Q: The target is an acyltransferase from Peptostreptococcaceae, possibly just one domain: MLSNFINKLKKEKELKKINIGVNCRIDKNVLLKYHENVFVGDNSYVNANTSLFAGKNSKIKIGSDCLISYNCHIRTTFHKYKQKDVLIREQGHGEEDIIIGNDVWIGYGAQIMSGVNIGNGA

The starting minibinder is: SIDAFPSILRAHRDELVRMLVNFIREEFGVEMPEAGVELTLPRPRRYPDDPFVGSLRYRDRVFNLDFDVEERDGQPVADVDIFEVPQ

Folding the sequences together gives this model.
Amino acid sequence: MLSNFINKLKKEKELKKINIGVNCRIDKNVLLKYHENVFVGDNSYVNANTSLFAGKNSKIKIGSDCLISYNCHIRTTFHKYKQKDVLIREQGHGEEDIIIGNDVWIGYGAQIMSGVNIGNGA
Amino acid sequence: SIDAFPSILRAHRDELVRMLVNFIREEFGVEMPEAGVELTLPRPRRYPDDPFVGSLRYRDRVFNLDFDVEERDGQPVADVDIFEVPQ
């Protein structure tokens, strides 16, 4: 039975703000992690199957008038590899903001990782 | 390990849809037919810190599903945080 694997369903607390501007379109199967740290400016379009995975301590900021194409993966977190003798799961992870300016077009299937800055009109 | 969690969800897809549809009706006031929804399940993890995130869509209503998964007594167990994605 599924109830052995699902403890509870929770409506997201109202204190966690949704930061998506006016006249935006967030298409089908767009997935968000730490949505309170995901910002999308006005008149931007996030196409289907794109992931916007922010972190607890890092933000995805997408400006106004942007087009994020299909099947993109935008993630602020990365897995750190500090020592040879330590398992990957034990080394932790890092976070850096991703900043995408205004009037930016992100091509199909783009992988945008932590710390990337893309200026206006790119 | 919790890596089997997406395949467990896939094996119980219809039960998951029913559970979500009932919760969304009760908590958000949105009616969704079980047969008409589009469920996106979490992907298998590539790295241990990859999130388990899915979605449920009916027409122009979209709900993000954030599965907070832990191992309990050798089995993956999740709380699911649910919010509506603006359209």

A: All structures and binding effects described here are computed predictions, not measurements.

Q: The first candidate has S to T at position 55 and D to F at position 81. Binder S55 grazes target N29 and L31, while D81 forms a salt bridge with target K10 near the like-charged E12. What happens?

A: It ranks about the same, so the starting design remains the baseline. T55 still makes only light contact, and F81 packs on target K10. Losing an attraction and a repulsion together may roughly cancel out.

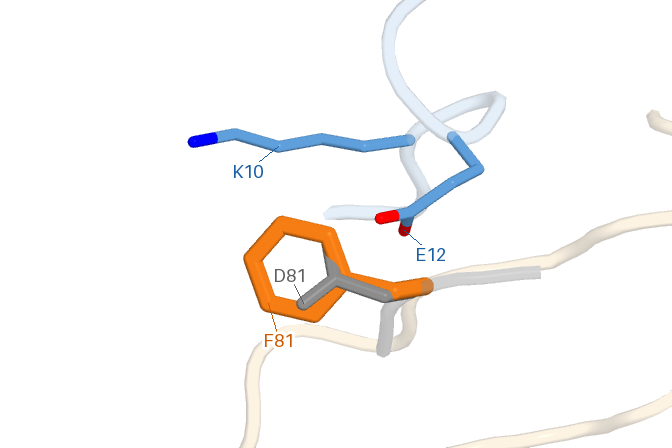
D to F at position 81 beside target K10 and E12, with the old side chain gray, the new one orange and target residues blue. Here and below, any dashes link polar atoms that lie close in one sampled model; the discussion ignores those that don't recur across predictions.

Q: What about M to I at position 19 and S to H at position 55? The helix residue M19 rests against target L2, I6 and L9.

A: The ranking holds level, and neither is kept. I19 reaches only L9, while H55 packs on target N29 and L31. Better strand packing may offset the shorter reach from the helix.

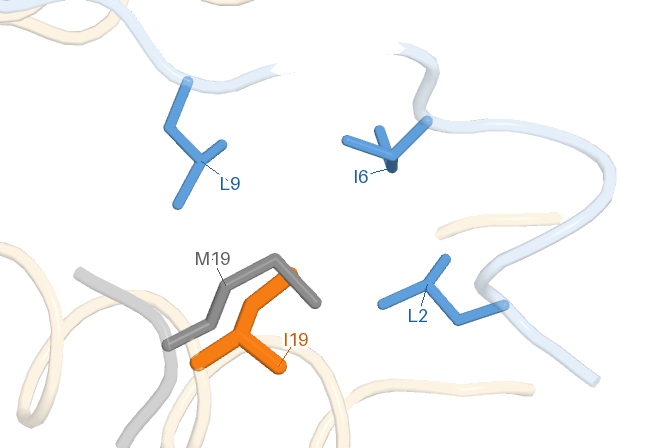
M to I at position 19, with target L2, I6 and L9.

Q: Next come E to G at position 15, P to A at position 51 and D to K at position 66. E15 hydrogen-bonds to the backbone of target L2, P51 lies against target K33 and F53, and D66 pairs with that lysine.

A: There is no clear change, and the baseline stays. The binder shifts, with G15 just brushing L2, A51 meeting target R25 and K66 finding no steady partner. New contacts around target I20 to V22 may compensate.

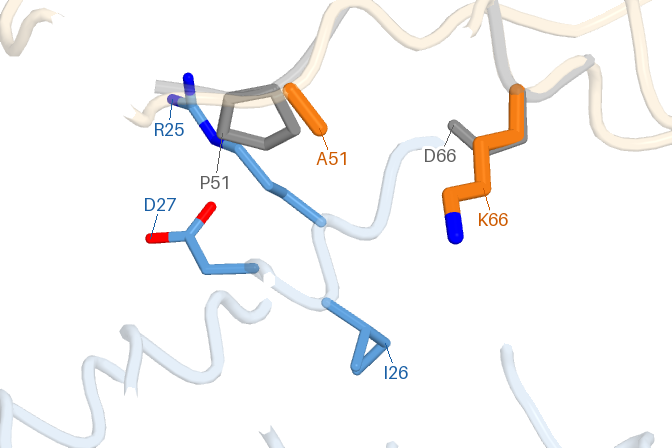
P to A at position 51 and D to K at position 66 near target R25, I26 and D27, with the old binder overlaid on the new pose.

Q: How about E to L at position 38, P to Q at position 76 and V to K at position 80? E38 and P76 hardly touch the target. V80, on the fourth strand, packs on target I6 and L9 and pairs its backbone with K8 and K10.

A: This ranks worse and is dropped, with no reliable binding arrangement predicted. Lysine may fit poorly against those hydrophobic residues, though its effect is not isolated.

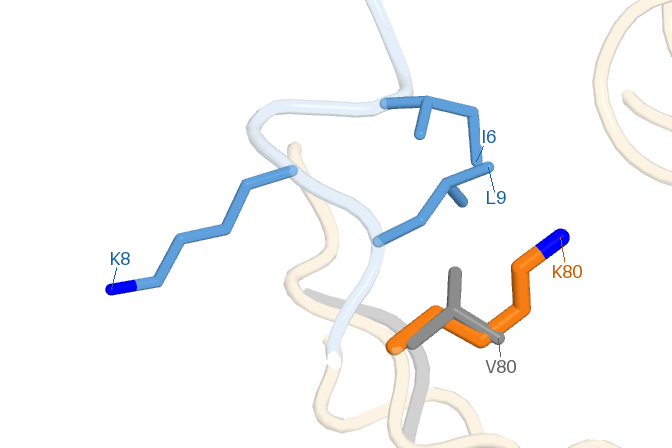
V to K at position 80, overlaid on the earlier pose with target I6, K8 and L9.

Q: Consider L to V at position 9, N to T at position 64 and I to E at position 82. Binder L9 skims target L2 and I6, N64 hydrogen-bonds to target L32's backbone, and I82 pairs its backbone with target K10 and E12.

A: The candidate ranks worse and is discarded. Its placement is uncertain, but glutamate may unsettle the pairing strand, or threonine may be too short to replace asparagine's bond.

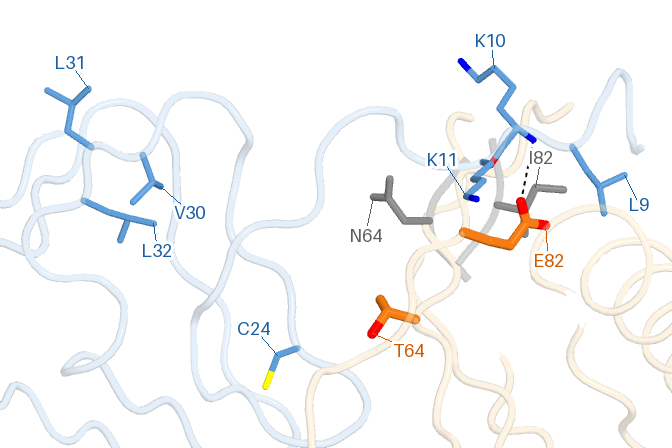
I to E at position 82 and N to T at position 64, with target L9 to K11 and V30 to L32.

Q: And E to H at position 27, P to A at position 76 and P to D at position 86? E27's backbone bonds to target K11, P76 grazes target N4 and F5, and P86 sits on target I18 and I20.

A: It ties with the baseline, which is retained. H27 and A76 preserve the old contacts, while D86 forms a salt bridge with target K17, perhaps making up for the lost hydrophobic packing.

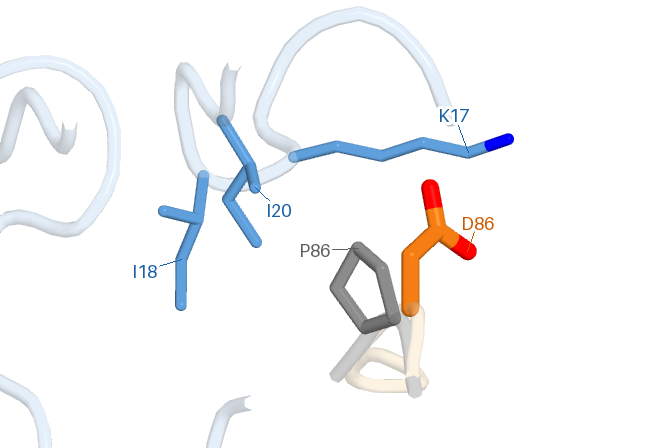
P to D at position 86, with target K17, I18 and I20.

Q: What follows from D to N at position 50 and V to L at position 80? D50 has a salt bridge with target R75, and V80 lies on target I6 and L9.

A: The ranking is essentially unchanged, so neither carries forward. The pose moves and N50 loses the bridge, but L80 retains the backbone pairing and L9 contact. A larger hydrophobic side chain seems tolerable there.

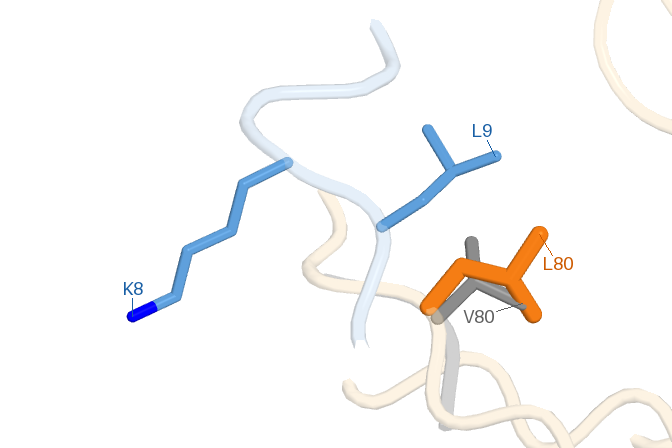
V to L at position 80 beside target K8 and L9, with the old binder overlaid on the new pose.

Q: Now take F to E at position 67 and V to A at position 80. Both original residues pack against target I6.

A: That ranks far worse and is set aside. The binder has no dependable position on the target. Adding charge and removing bulk probably spoil the hydrophobic surface that receives I6.

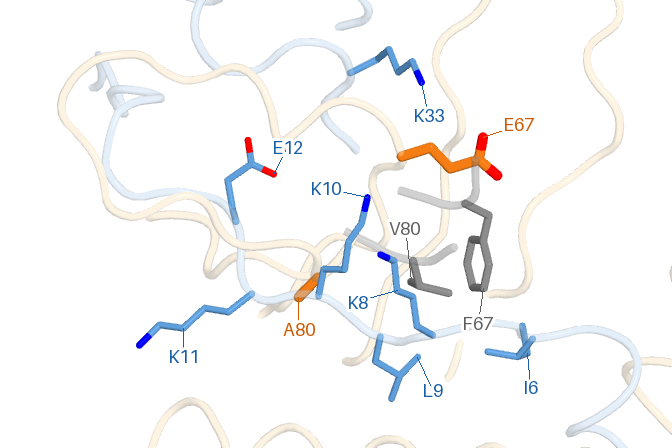
V to A at position 80 and F to E at position 67, overlaid on the earlier pose with target I6, K8 to E12 and K33.

Q: What of A to S at position 78 and F to R at position 83? A78 pairs its backbone with target F5 and N7, and F83 contacts target E12, L32 and H35.

A: It ranks about level, leaving the baseline in place. S78 keeps the pairing, which needs no particular side-chain group. R83 lies against target E12 and I20 in a shifted pose that may help accommodate it.

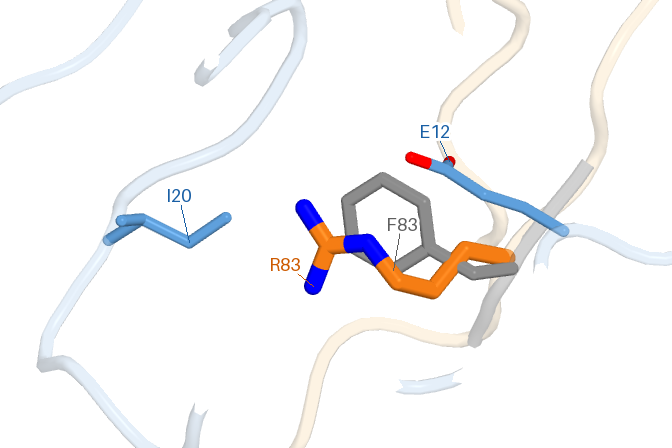
F to R at position 83 beside target E12 and I20, with the old binder overlaid on the new pose.

Q: Another candidate has Y to F at position 47 and R to E at position 72. Y47 lightly touches target R75 and Y81, and R72 brushes target N7.

A: It ranks better and becomes the baseline. Neither new residue has a steady target contact, although binder V85 gains packing on target L32. The contacts explain little, but replacing a positive charge with a negative one may suit this lysine-rich target.

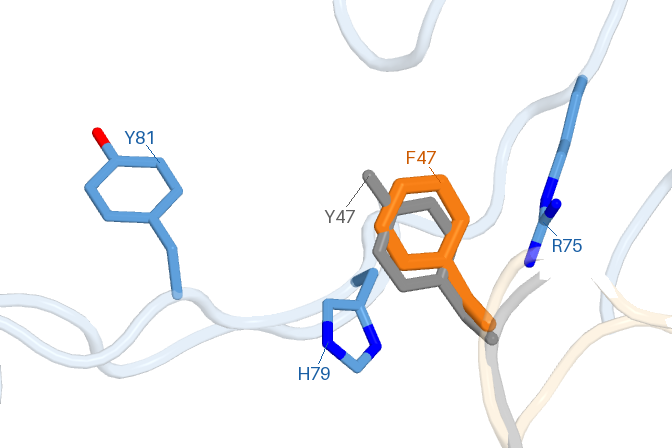
Y to F at position 47, with target R75, H79 and Y81.

Q: How do P to E at position 51 and P to L at position 86 fare? P51 packs on target K33 and F53, and P86 on target I18 and I20.

A: They rank far worse and are not kept. No trustworthy pose emerges. Each proline was replaced earlier without a net cost, so the trouble may lie in these particular side chains or in loosening both loops at once.

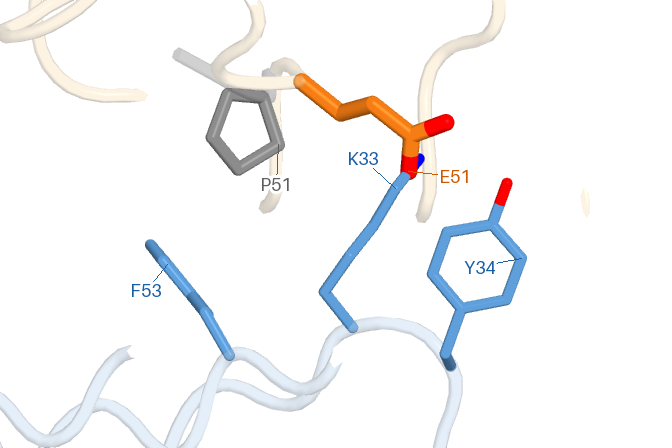
P to E at position 51, overlaid on the earlier pose with target K33, Y34 and F53.

Q: What about F to Y at position 28 and D to N at position 81? F28 rests on target K11, and D81 has its salt bridge with target K10.

A: The pair ranks worse, so the baseline stands. Y28 still touches K11, N81 hydrogen-bonds to K10, and packing on target L32 is lost elsewhere. Phenylalanine also gave up the bridge without a net penalty, so the cause may be the added hydroxyl at 28 or asparagine's poorer packing.

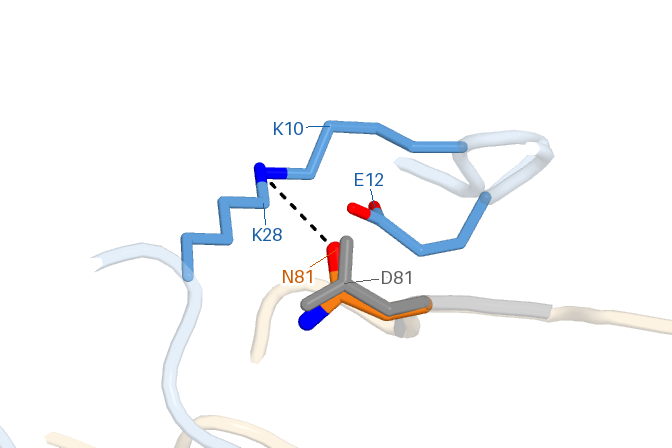
D to N at position 81 near target K10, E12 and K28, with the old binder overlaid on the new pose.

Q: Next are R to A at position 57 and D to S at position 79. R57 lies against target K28, while D79 hydrogen-bonds to target N7 and packs on K8.

A: This one ranks far better and takes over as the baseline. A57 has no steady contact, S79 keeps only the K8 packing, and the binder's P48 and D49 engage target R89 and H93. Removing an arginine beside a lysine plausibly relieves repulsion, though the substitutions cannot be credited separately.

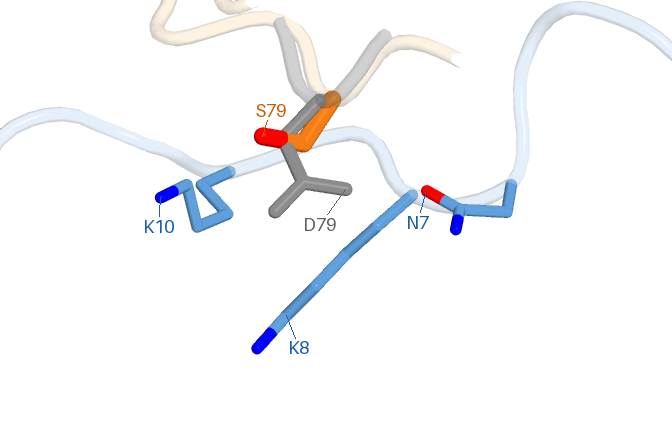
D to S at position 79, with target N7, K8 and K10.

Q: And D to K at position 49 with F to R at position 83? D49 hydrogen-bonds to target H93, and F83 packs on target E12, I18 and H35.

A: The result ranks far worse and is dropped. R83 gains salt bridges with target E12 and E36 but leaves I18, and K49 loses the H93 bond. Since R83 was tolerated earlier, suspicion falls on K49 or the combined positive charge.

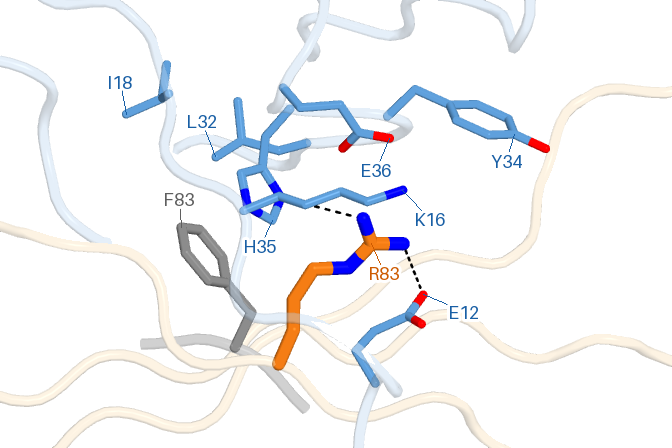
F to R at position 83, with target residues including E12, I18, H35 and E36.

Q: Consider A to K at position 78, D to F at position 81 and I to V at position 82. A78 and I82 pair with the target's backbone, and D81 bridges to target K10.

A: Together they rank better, and all enter the baseline. K78 packs on target F5 and bonds through its backbone to N7 and K8, V82 preserves the pairing, and F81 packs on K10. Binder E70 now bridges to target K10, and D68 to target K33. K10 thus gets both packing and a charge partner, which may explain the gain.

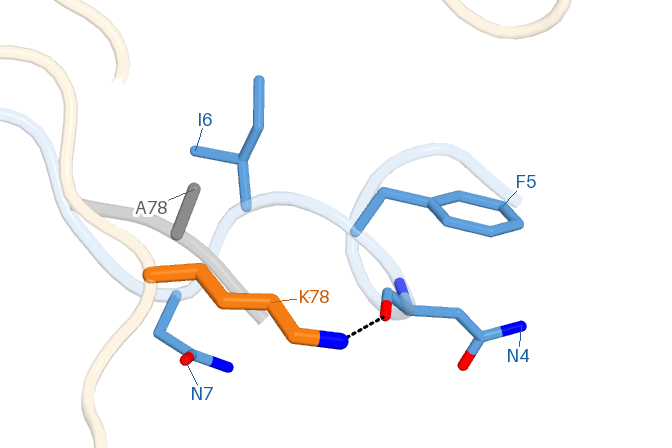
A to K at position 78, with target N4, F5, I6 and N7.

Q: What happens with F to W at position 23, F to L at position 28 and S to G at position 79? F23 covers target L9, K10 and K11, F28 rests on K11, and S79 now grazes target K8 and K10.

A: It ranks far worse and is rejected, with no credible pose. Tryptophan may crowd the target strand, leucine may support K11 poorly, and glycine may loosen the binder's strand.

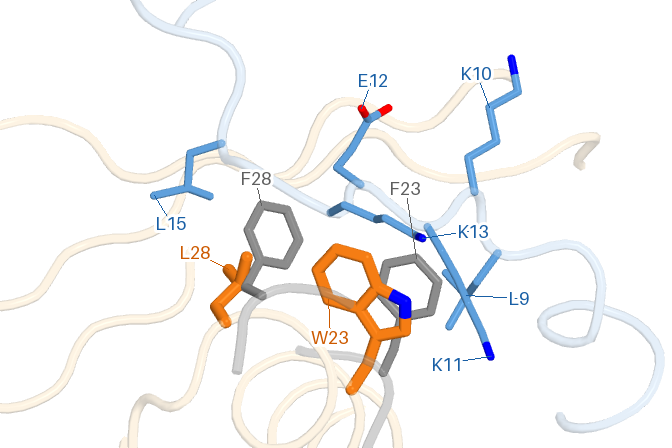
F to W at position 23 and F to L at position 28, with target L9 to K13 and L15.

Q: Which design is best overall?

A: The one carrying F47, A57, E72, K78, S79, F81 and V82. It ranks far better than the start, and its interface is predicted with confidence: SIDAFPSILRAHRDELVRMLVNFIREEFGVEMPEAGVELTLPRPRRFPDDPFVGSLAYRDRVFNLDFDVEEEDGQPVKSVFVFEVPQ

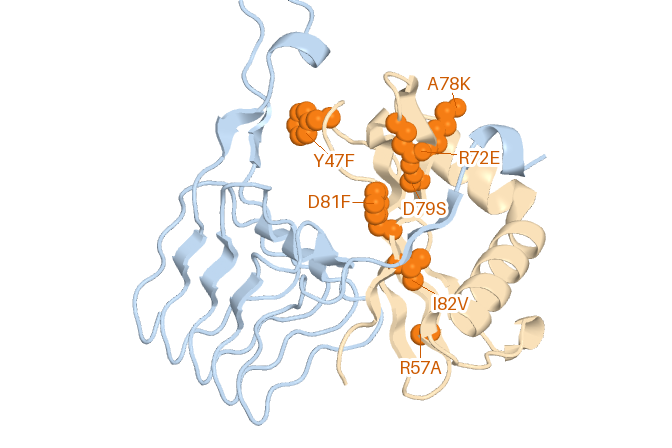
The final complex, with the target pale blue, the binder pale orange and side chains differing from the start as orange spheres.

Q: What does this target want from a binder?

A: The predictions favor a strand, through binder positions 78, 80 and 82, that pairs with the target backbone from N7 to E12. They favor valine or leucine at 80, valine or isoleucine at 82, and phenylalanine at 23 and 28 against target L9 to K11. Nonpolar helix residues cover target L2 and F5, while binder V53, F83, V85 and P86 cover the patches around target L31, L32 and I18.

Around this core, the preferred design is acidic. Binder E38, D66, D68, E70 and E72 meet target lysines, D50 meets target R75, and D49 bonds to target H93.

The predictions argue against charge at 67, 80 or 82, alanine at 80, positive residues at 49 and 57, and replacing the prolines at 51 and 86 together. These cautions remain inferences, since every substitution came alongside others.